The target is a CoA-binding protein from Bacteroidota. The site in question is made mostly of loops, with some helical surface, and it mixes aromatic and aliphatic side chains with polar and positively charged ones.

Target sequence: MRTPSGETIVVLGASSKPFRYSYAAVKELAGNGYHVVAIGSTSGMIGDVEIFGSMSPDTKAHTATVYLSPGHQDMYERWLTGGNVKRIIFNPGTENIPLRKKLEEAGVEVIWGCTLVMLSTGGF

The starting design is an 89-residue minibinder: VSRLTPSDRRELARWRRKRHRAARLLRRRGFRVTVHDRPGRLTIASPSGVSETVPVVGSAAGTDPASAPMARALVVHAVARILAREAAR

Backbone model:
């Protein structure tokens, strides 16, 4: 496992609907021993993980994983570029080239990848 | 658990059809495939029984990204994992 167990992982675009990939990602991340901070527009629960409507400014994480279409990512740009996260994973369909450029300038590792694949293959 | 909207039901039905189509294509390529609809998953197995299970789901448009690229990535990588595990045996 690339990322040590117990690290904090932020899921952007979390949903309590069980037919959403972000729901599956929160479940898998928690099941792998990560501390999951779930951020989404609709409140709810994913197992024992509560979904919050906004990012606390004090939040720090090892990795952020994005489950938002590009047009809905702007509201997180300040947190993502503010030294709060080491790595970001843009899941398929979420790729954002302008934001990637800003993130790389801020020293954040950017991955075009699939978190569920990375977890299943040991590459997370 | 959120209450299903009519849009959610349409997308669930659409993705049920996509799962069955994907299963048919994989079976033509020599895999055994079990389709699960609750929750939406495919279990893909080689003839020798090496298997992987992946979620193949979708949702209505909105804040969610399009589900097709994610479903494709998961299926492609599941097949790749099956073939790698076969080669390691």
């Amino acid at each position: 496992m690339r990322t040590p167990s117990g690290e904090t992982i932020v899921v952007l675009g979390a949903s309590s609907k069980p037919f959403r990939y972000s729901y599956a990602a929160v479940k898998e991340l928690a099941g792998n021993g990560y501390h999951v901070v779930a951020i989404g527009s609709t409140s709810g629960m994913i197992g024992d993980v509560e979904i919050f409507g906004s990012m606390s400014p004090d939040t720090k994480a090892h990795t952020a994983t994005v489950y938002l279409s590009p047009g809905h990512q702007d509201m997180y740009e300040r947190w993502l570029t503010g030294g709060n996260v080491k790595r970001i994973i843009f899941n398929p369909g979420t790729e954002n080239i302008p934001l990637r450029k800003k993130l790389e300038e801020a020293g954040v590792e950017v991955i075009w990848g699939c978190t569920l694949v990375m977890l299943s293959t040991g590459g997370f | 658990v959120s209450r299903l909207t009519p849009s959610d039901r349409r997308e669930l039905a659409r993705w049920r059809r996509k799962r069955h189509r994907a299963a048919r294509l994989l079976r033509r390529r020599g895999f055994r495939v079990t389709v699960h609809d609750r929750p939406g998953r495919l279990t893909i197995a080689s003839p020798s029984g090496v298997s992987e299970t992946v979620p193949v789901v979708g949702s209505a448009a909105g804040t969610d990204p399009a589900s097709a690229p994610m479903a494709r990535a998961l299926v492609v990588h599941a097949v790749a994992r099956i073939l790698a595990r076969e080669a390691a045996r």

Every structure and outcome here is computed; none is measured. Each variant is made from the current lead, initially this starting design, and compared with it. Substitutions carry forward only when a variant takes the lead.

Binder D8 forms a salt bridge with target K17 and touches F19, binder P65 rests against target Y67, L68, G93 and T94, and binder A73 grazes target P92 and V117. What does D8Y/P65N/A73Q do? It ranks far worse, and no reliable binding pose emerges. Losing the charge pair or the rigid loop proline could be responsible, but the three effects cannot be separated.

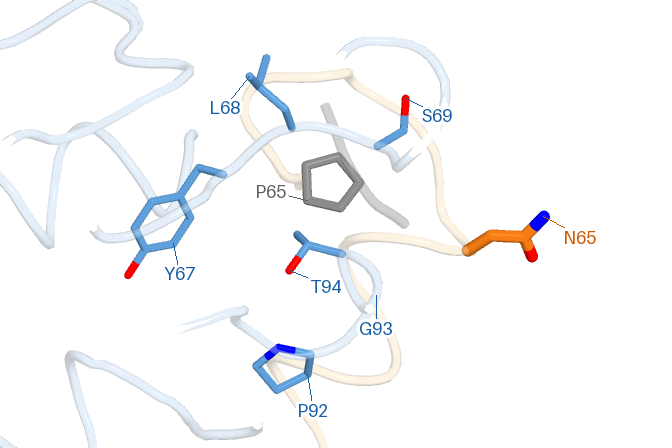
P65N, with the variant overlaid on the earlier pose, shows the old side chain in gray, the new in orange, and target residues including Y67, L68 and T94 in blue. In every panel, a dashed line is a polar contact in that particular model; only those that persist from model to model count as bonds in the text.

What if that marginal alanine in helix 2 is enlarged on its own, as A73Y? The ranking hardly moves. The tyrosine lies against target P92, C114 and V117, but binder D64, P65 and L74 lose packing against target R20, L68 and C114, respectively, which may cancel the gain.

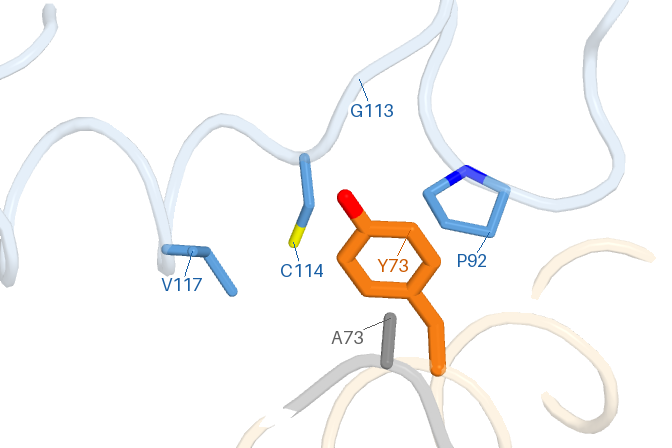
A73Y beside target P92, G113, C114 and V117.

Binder T63, in a loop, pairs its backbone with that of target S69 and touches H72, while M70 in binder helix 2 meets target Y21, Y67, N91 and P92. How does T63V/M70N fare? It scores far below the current lead, without a dependable pose. A polar amide plausibly suits the two target tyrosines poorly, though the valine may contribute.

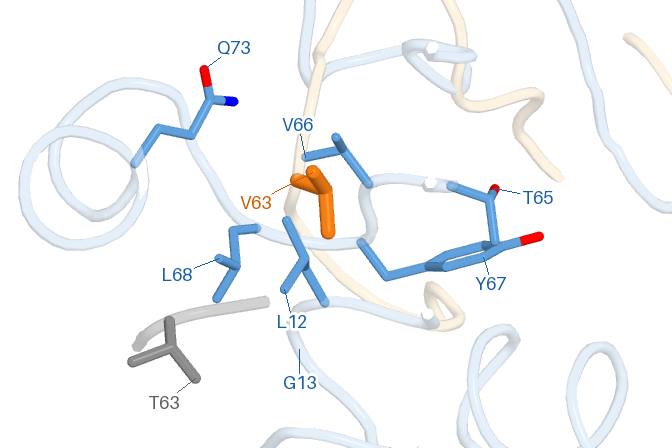
T63V, overlaid on the earlier pose, with target residues including V66, Y67 and L68.

P55, in binder strand 3, holds target Y21 through packing and a backbone hydrogen bond. What happens when it changes along with the lightly engaged binder A73, in P55Q/A73T? The predicted effect is strongly negative. The binder cannot be placed with confidence, so a poorer fit around target Y21 is only a guess.

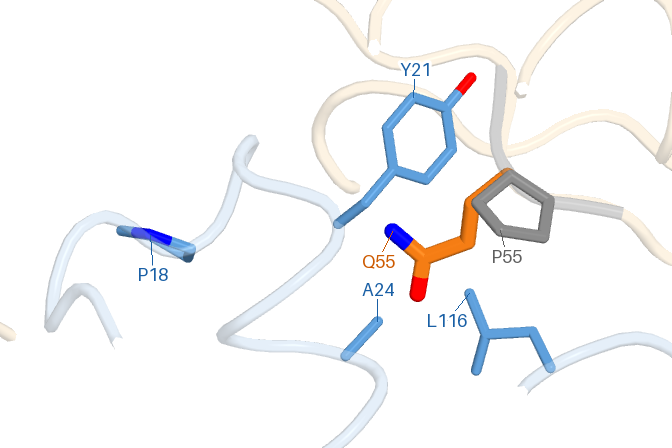
P55Q with target P18, Y21, A24 and L116.

Binder L12, in helix 1, leans on target F19, and binder R81, in helix 2, hydrogen-bonds to target S120. Where does L12W/R81L land? It ranks worse. Tryptophan still touches F19, but leucine makes no lasting contact. The cost may lie in the missing hydrogen bond, the bulkier ring, or both.

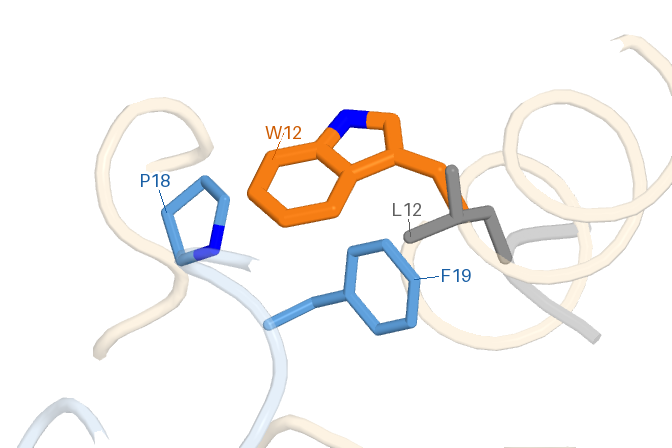
L12W next to target P18 and F19.

W15, also in binder helix 1, has no consistent contact with the target. Does W15Q matter? It is expected to enhance affinity, and the variant becomes the current lead. Glutamine touches target F19 and hydrogen-bonds to its backbone. These gains apparently outweigh the packing lost between binder D64 and target R20, and between binder P65 and target L68.

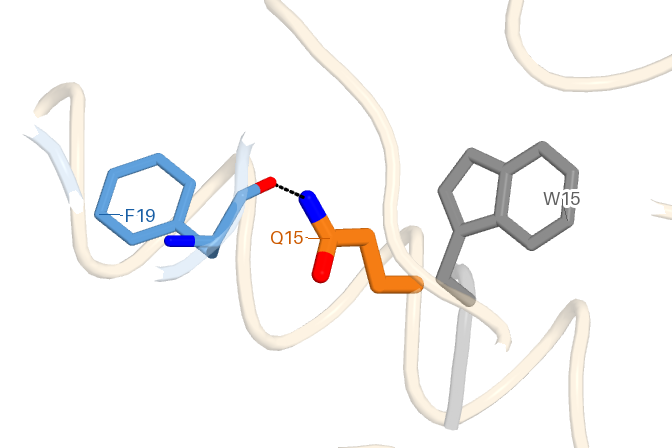
W15Q next to target F19.

Binder E11 in helix 1 touches target F19, and binder A71 in helix 2 just brushes target Y21. What comes of E11P/A71H? It underperforms badly in silico and yields no trustworthy pose. Proline may disrupt the helix, and histidine may crowd a space that accommodates alanine.

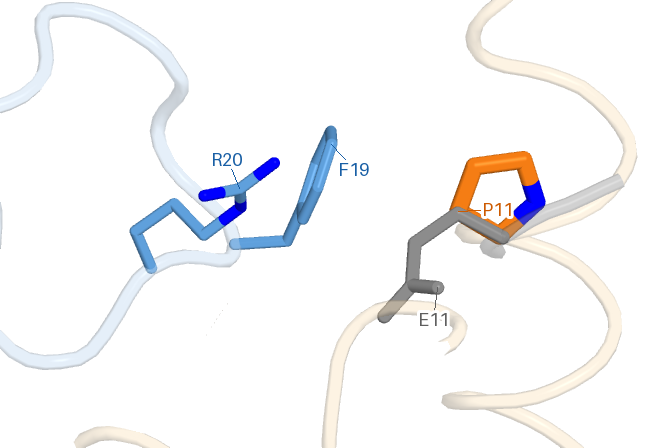
E11P near target F19 and R20.

Binder loop residue V57 contacts target F19, R20 and Y21, with a backbone hydrogen bond to the last, and binder M70 still meets target Y21, Y67, N91 and P92. How about V57F/M70I? This variant scores above the current lead and replaces it. Phenylalanine keeps the valine's contacts, isoleucine keeps all the methionine's but N91, and binder G58 loses a backbone bond to target F19. Neither side chain gains a partner, so a snugger hydrophobic fit is a possible reason, though neither can be credited alone.

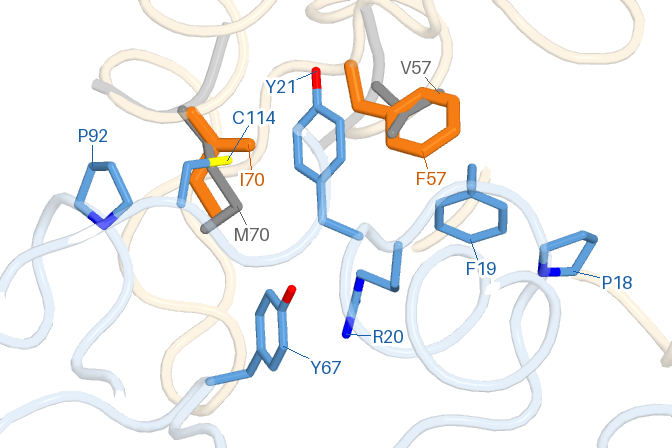
V57F/M70I among target F19, R20, Y21, Y67 and P92.

In the binder, V56 skims target Y21, D64 packs and forms a salt bridge with target R20, and S67 in helix 2 lies against target Y21. What should we expect of V56F/D64E/S67A? The predicted effect is positive, and all three pass into the current lead. The longer glutamate trades R20 for a hydrogen bond to target S69 and contact with H72, while the other two positions keep their contacts. The benefit could come from that switch or from a less polar neighbor for target Y21.

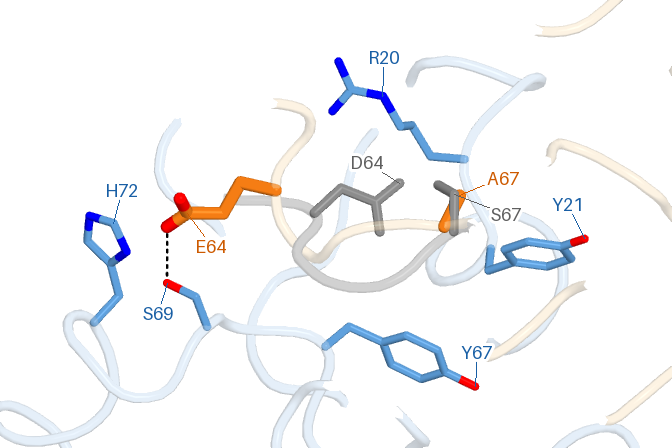
D64E/S67A with target R20, Y21, Y67, S69 and H72.

Neither binder A13, in helix 1, nor binder A60, in a loop, steadily touches the target. What does A13R/A60G bring? The variant ranks about the same, probably because the new residues make no lasting contact either.

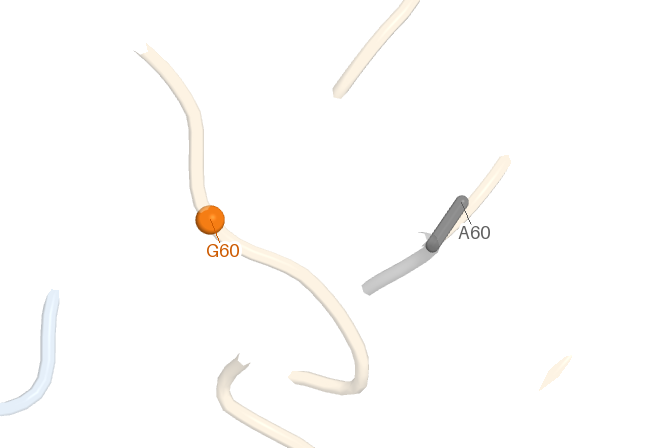
A60G, with the old binder overlaid on the new pose and no target residue near enough to draw.

And what of A60G alone, at that unengaged loop position? Again the predicted effect is neutral. Glycine finds no partner, suggesting that the alanine's methyl group is dispensable.

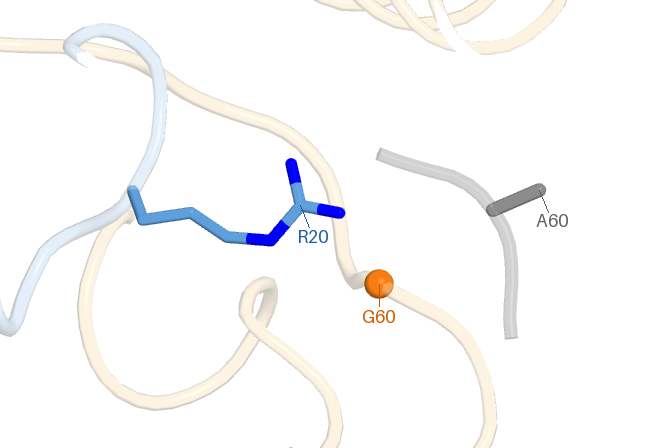
A60G and target R20, with the old binder overlaid on the new pose.

Binder F57 spans target F19, R20 and Y21, and binder A67 also touches Y21. How does F57A/A67N compare? It ranks far worse. Both new residues reach Y21 and the backbone bond at position 57 survives, but alanine loses F19 and R20. Reduced coverage is a likely cause, perhaps compounded by the larger, polar asparagine.

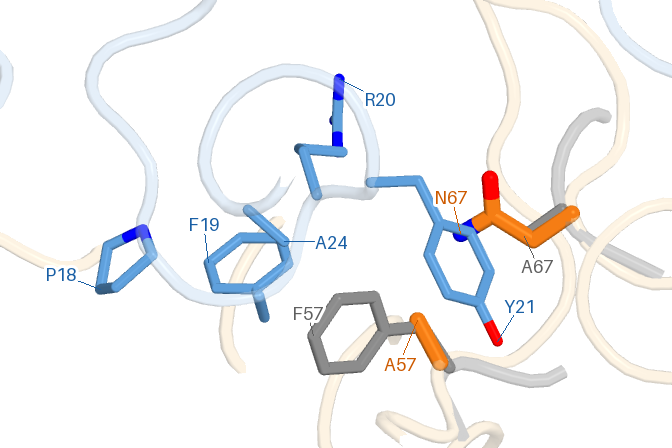
F57A/A67N with target P18, F19, R20, Y21 and A24.

Binder loop residue L4 only grazes target F19, while binder A13 and S59 now have no stable partners. What follows from L4F/A13R/S59G? It scores level with the current lead. Phenylalanine settles against target P18 and F19, and the other two stay unengaged. The contacts do not explain why the added packing earns nothing.

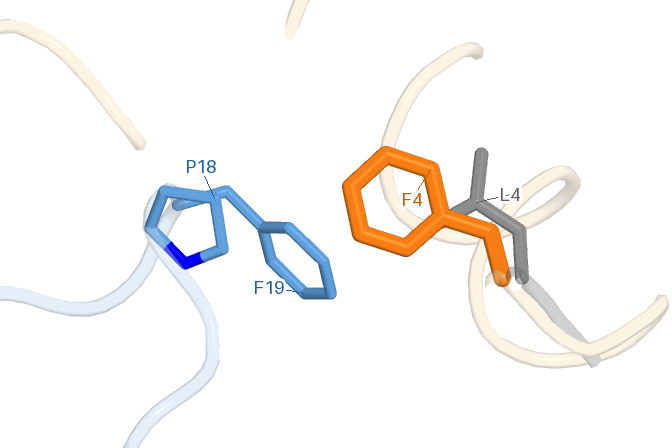
L4F beside target P18 and F19.

What does F57P do to the binder's hold on target F19, R20 and Y21? It is expected to reduce affinity sharply. Proline touches all three, but the backbone hydrogen bond to Y21 disappears. Binder E11 also loses its salt bridge to target R20, and binder Q15 lets go of target F19. Proline has a constrained backbone and no amide hydrogen, which may unsettle this whole patch.

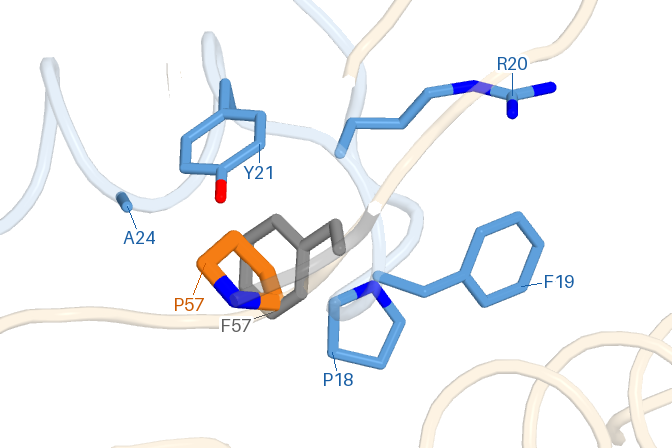
F57P with target P18, F19, R20, Y21 and A24.

Suppose the same ring, lying across target F19, R20 and Y21, is replaced through F57A alone: what then? The variant ranks worse. Alanine retains R20, Y21 and the backbone bond but loses F19, and new backbone bonds from binder G58 to target F19 and Y21 do not make up for it. The ring itself thus seems useful, and the steeper fall of F57A/A67N suggests that asparagine adds its own penalty.

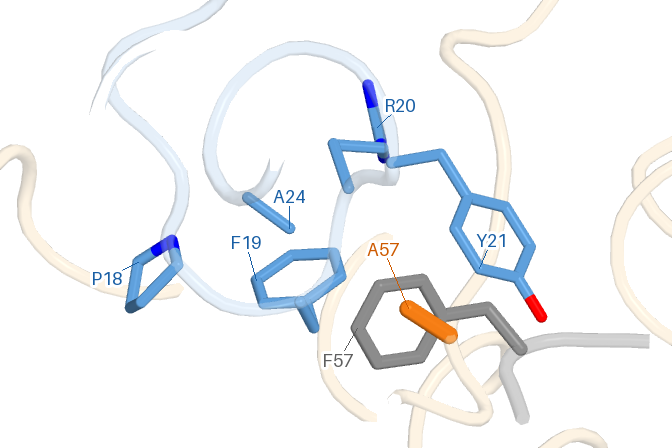
F57A with target P18, F19, R20, Y21 and A24.

Binder L12 rests on target F19, so how does the similarly sized but polar L12N perform? It underperforms in silico. The contact persists, but an amide is probably a poorer partner for a phenyl ring than leucine's hydrocarbon is.

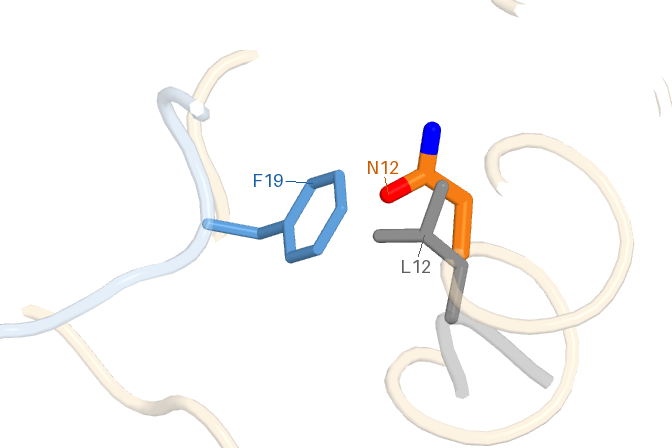
L12N next to target F19.

With binder L4 just reaching target F19, and binder A13 and A60 unengaged, where does L4F/A13R/A60G rank? It comes out about even with the current lead. Only the phenylalanine makes contact, again with target P18 and F19, so extra packing here seems to be worth little.

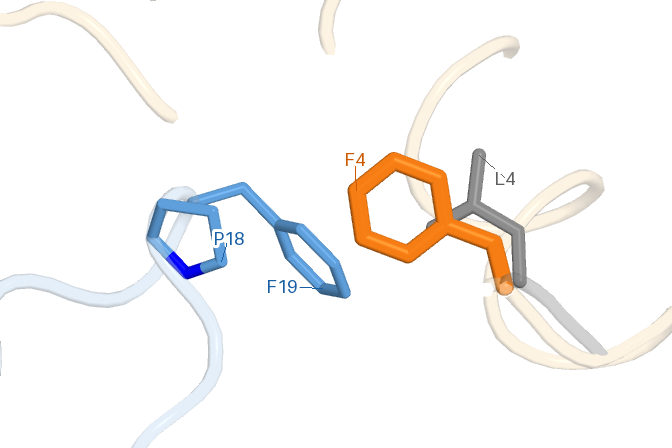
L4F with target P18 and F19.

Binder loop residue A66 lightly touches target P92. What is the effect of A66N? The prediction is essentially unchanged. Asparagine touches P92 just as lightly, suggesting that this position has room for a polar group.

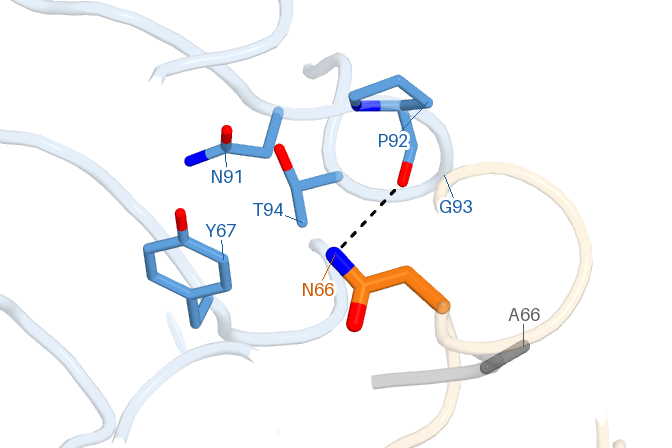
A66N near target Y67, N91, P92, G93 and T94.

Binder F56 skims target Y21, binder I70 sits against target Y21, Y67 and P92, and binder H77 in helix 2 meets target V117 and T121. How does F56M/I70F/H77N turn out? It scores far below the current lead. Methionine remains marginal, phenylalanine adds target N91, asparagine loses T121, and binder P55 loses its backbone bond to target Y21. A rigid ring at position 70 may wedge the surfaces apart, though the other substitutions could share the blame.

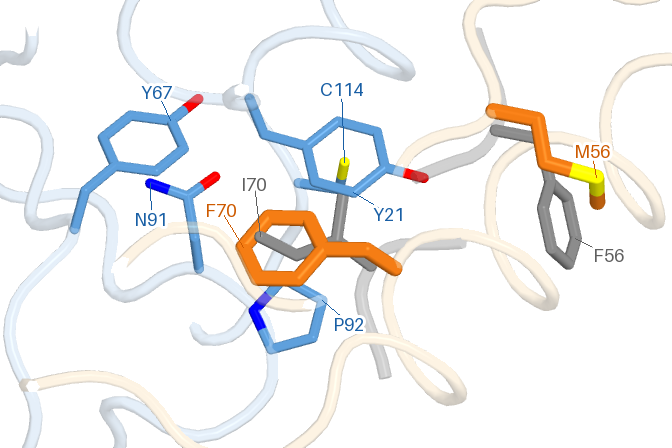
F56M/I70F with target Y21, Y67, N91, P92 and C114.

The best design overall carries W15Q/V56F/V57F/D64E/S67A/M70I. It ranks far better than the start, and its interface is predicted with confidence.

Final sequence: VSRLTPSDRRELARQRRKRHRAARLLRRRGFRVTVHDRPGRLTIASPSGVSETVPFFGSAAGTEPAAAPIARALVVHAVARILAREAAR

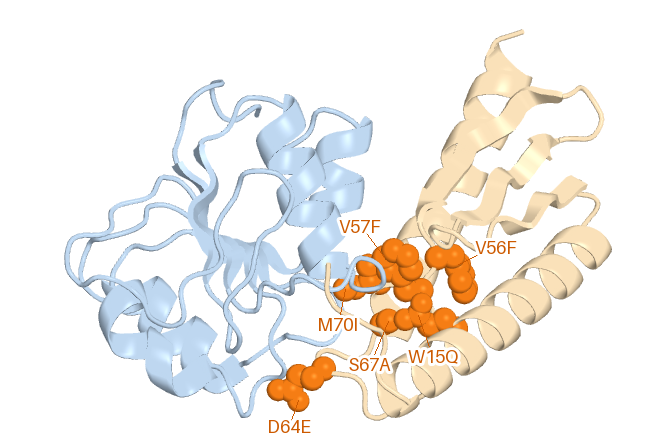
The final complex, with the target in pale blue, the binder in pale orange, and side chains that differ from the start as orange spheres.

So what does this target want from a binder? The predictions favor close coverage of target F19 and Y21. Binder helix 1 surrounds F19, with a hydrophobic leucine at 12 and a glutamine at 15 that bonds to the target backbone, while acidic binder D8 and E11 pair with target K17 and R20. An aromatic ring at binder 57 spans target F19 to Y21, and both it and binder P55 make backbone hydrogen bonds to Y21.

Farther along, the favored design sets a small alanine at binder 67 and aliphatic side chains at 70 and 74 around target Y21. Binder E64 and P65 meet the target loop from Y67 to H72, binder P69 and I70 cover target P92, and binder L74 and H77 lie along the target helix bearing V117.

The predictions disfavor alanine or proline at binder 57 and asparagine at 12. More tentatively, since these come in combinations, they argue against proline within helix 1, asparagine at 67 or 70, phenylalanine at 70, and replacing P55 or P65. Added bulk at binder 4 or 73 and substitutions at the unengaged positions 13, 59 and 60 bring no predicted gain.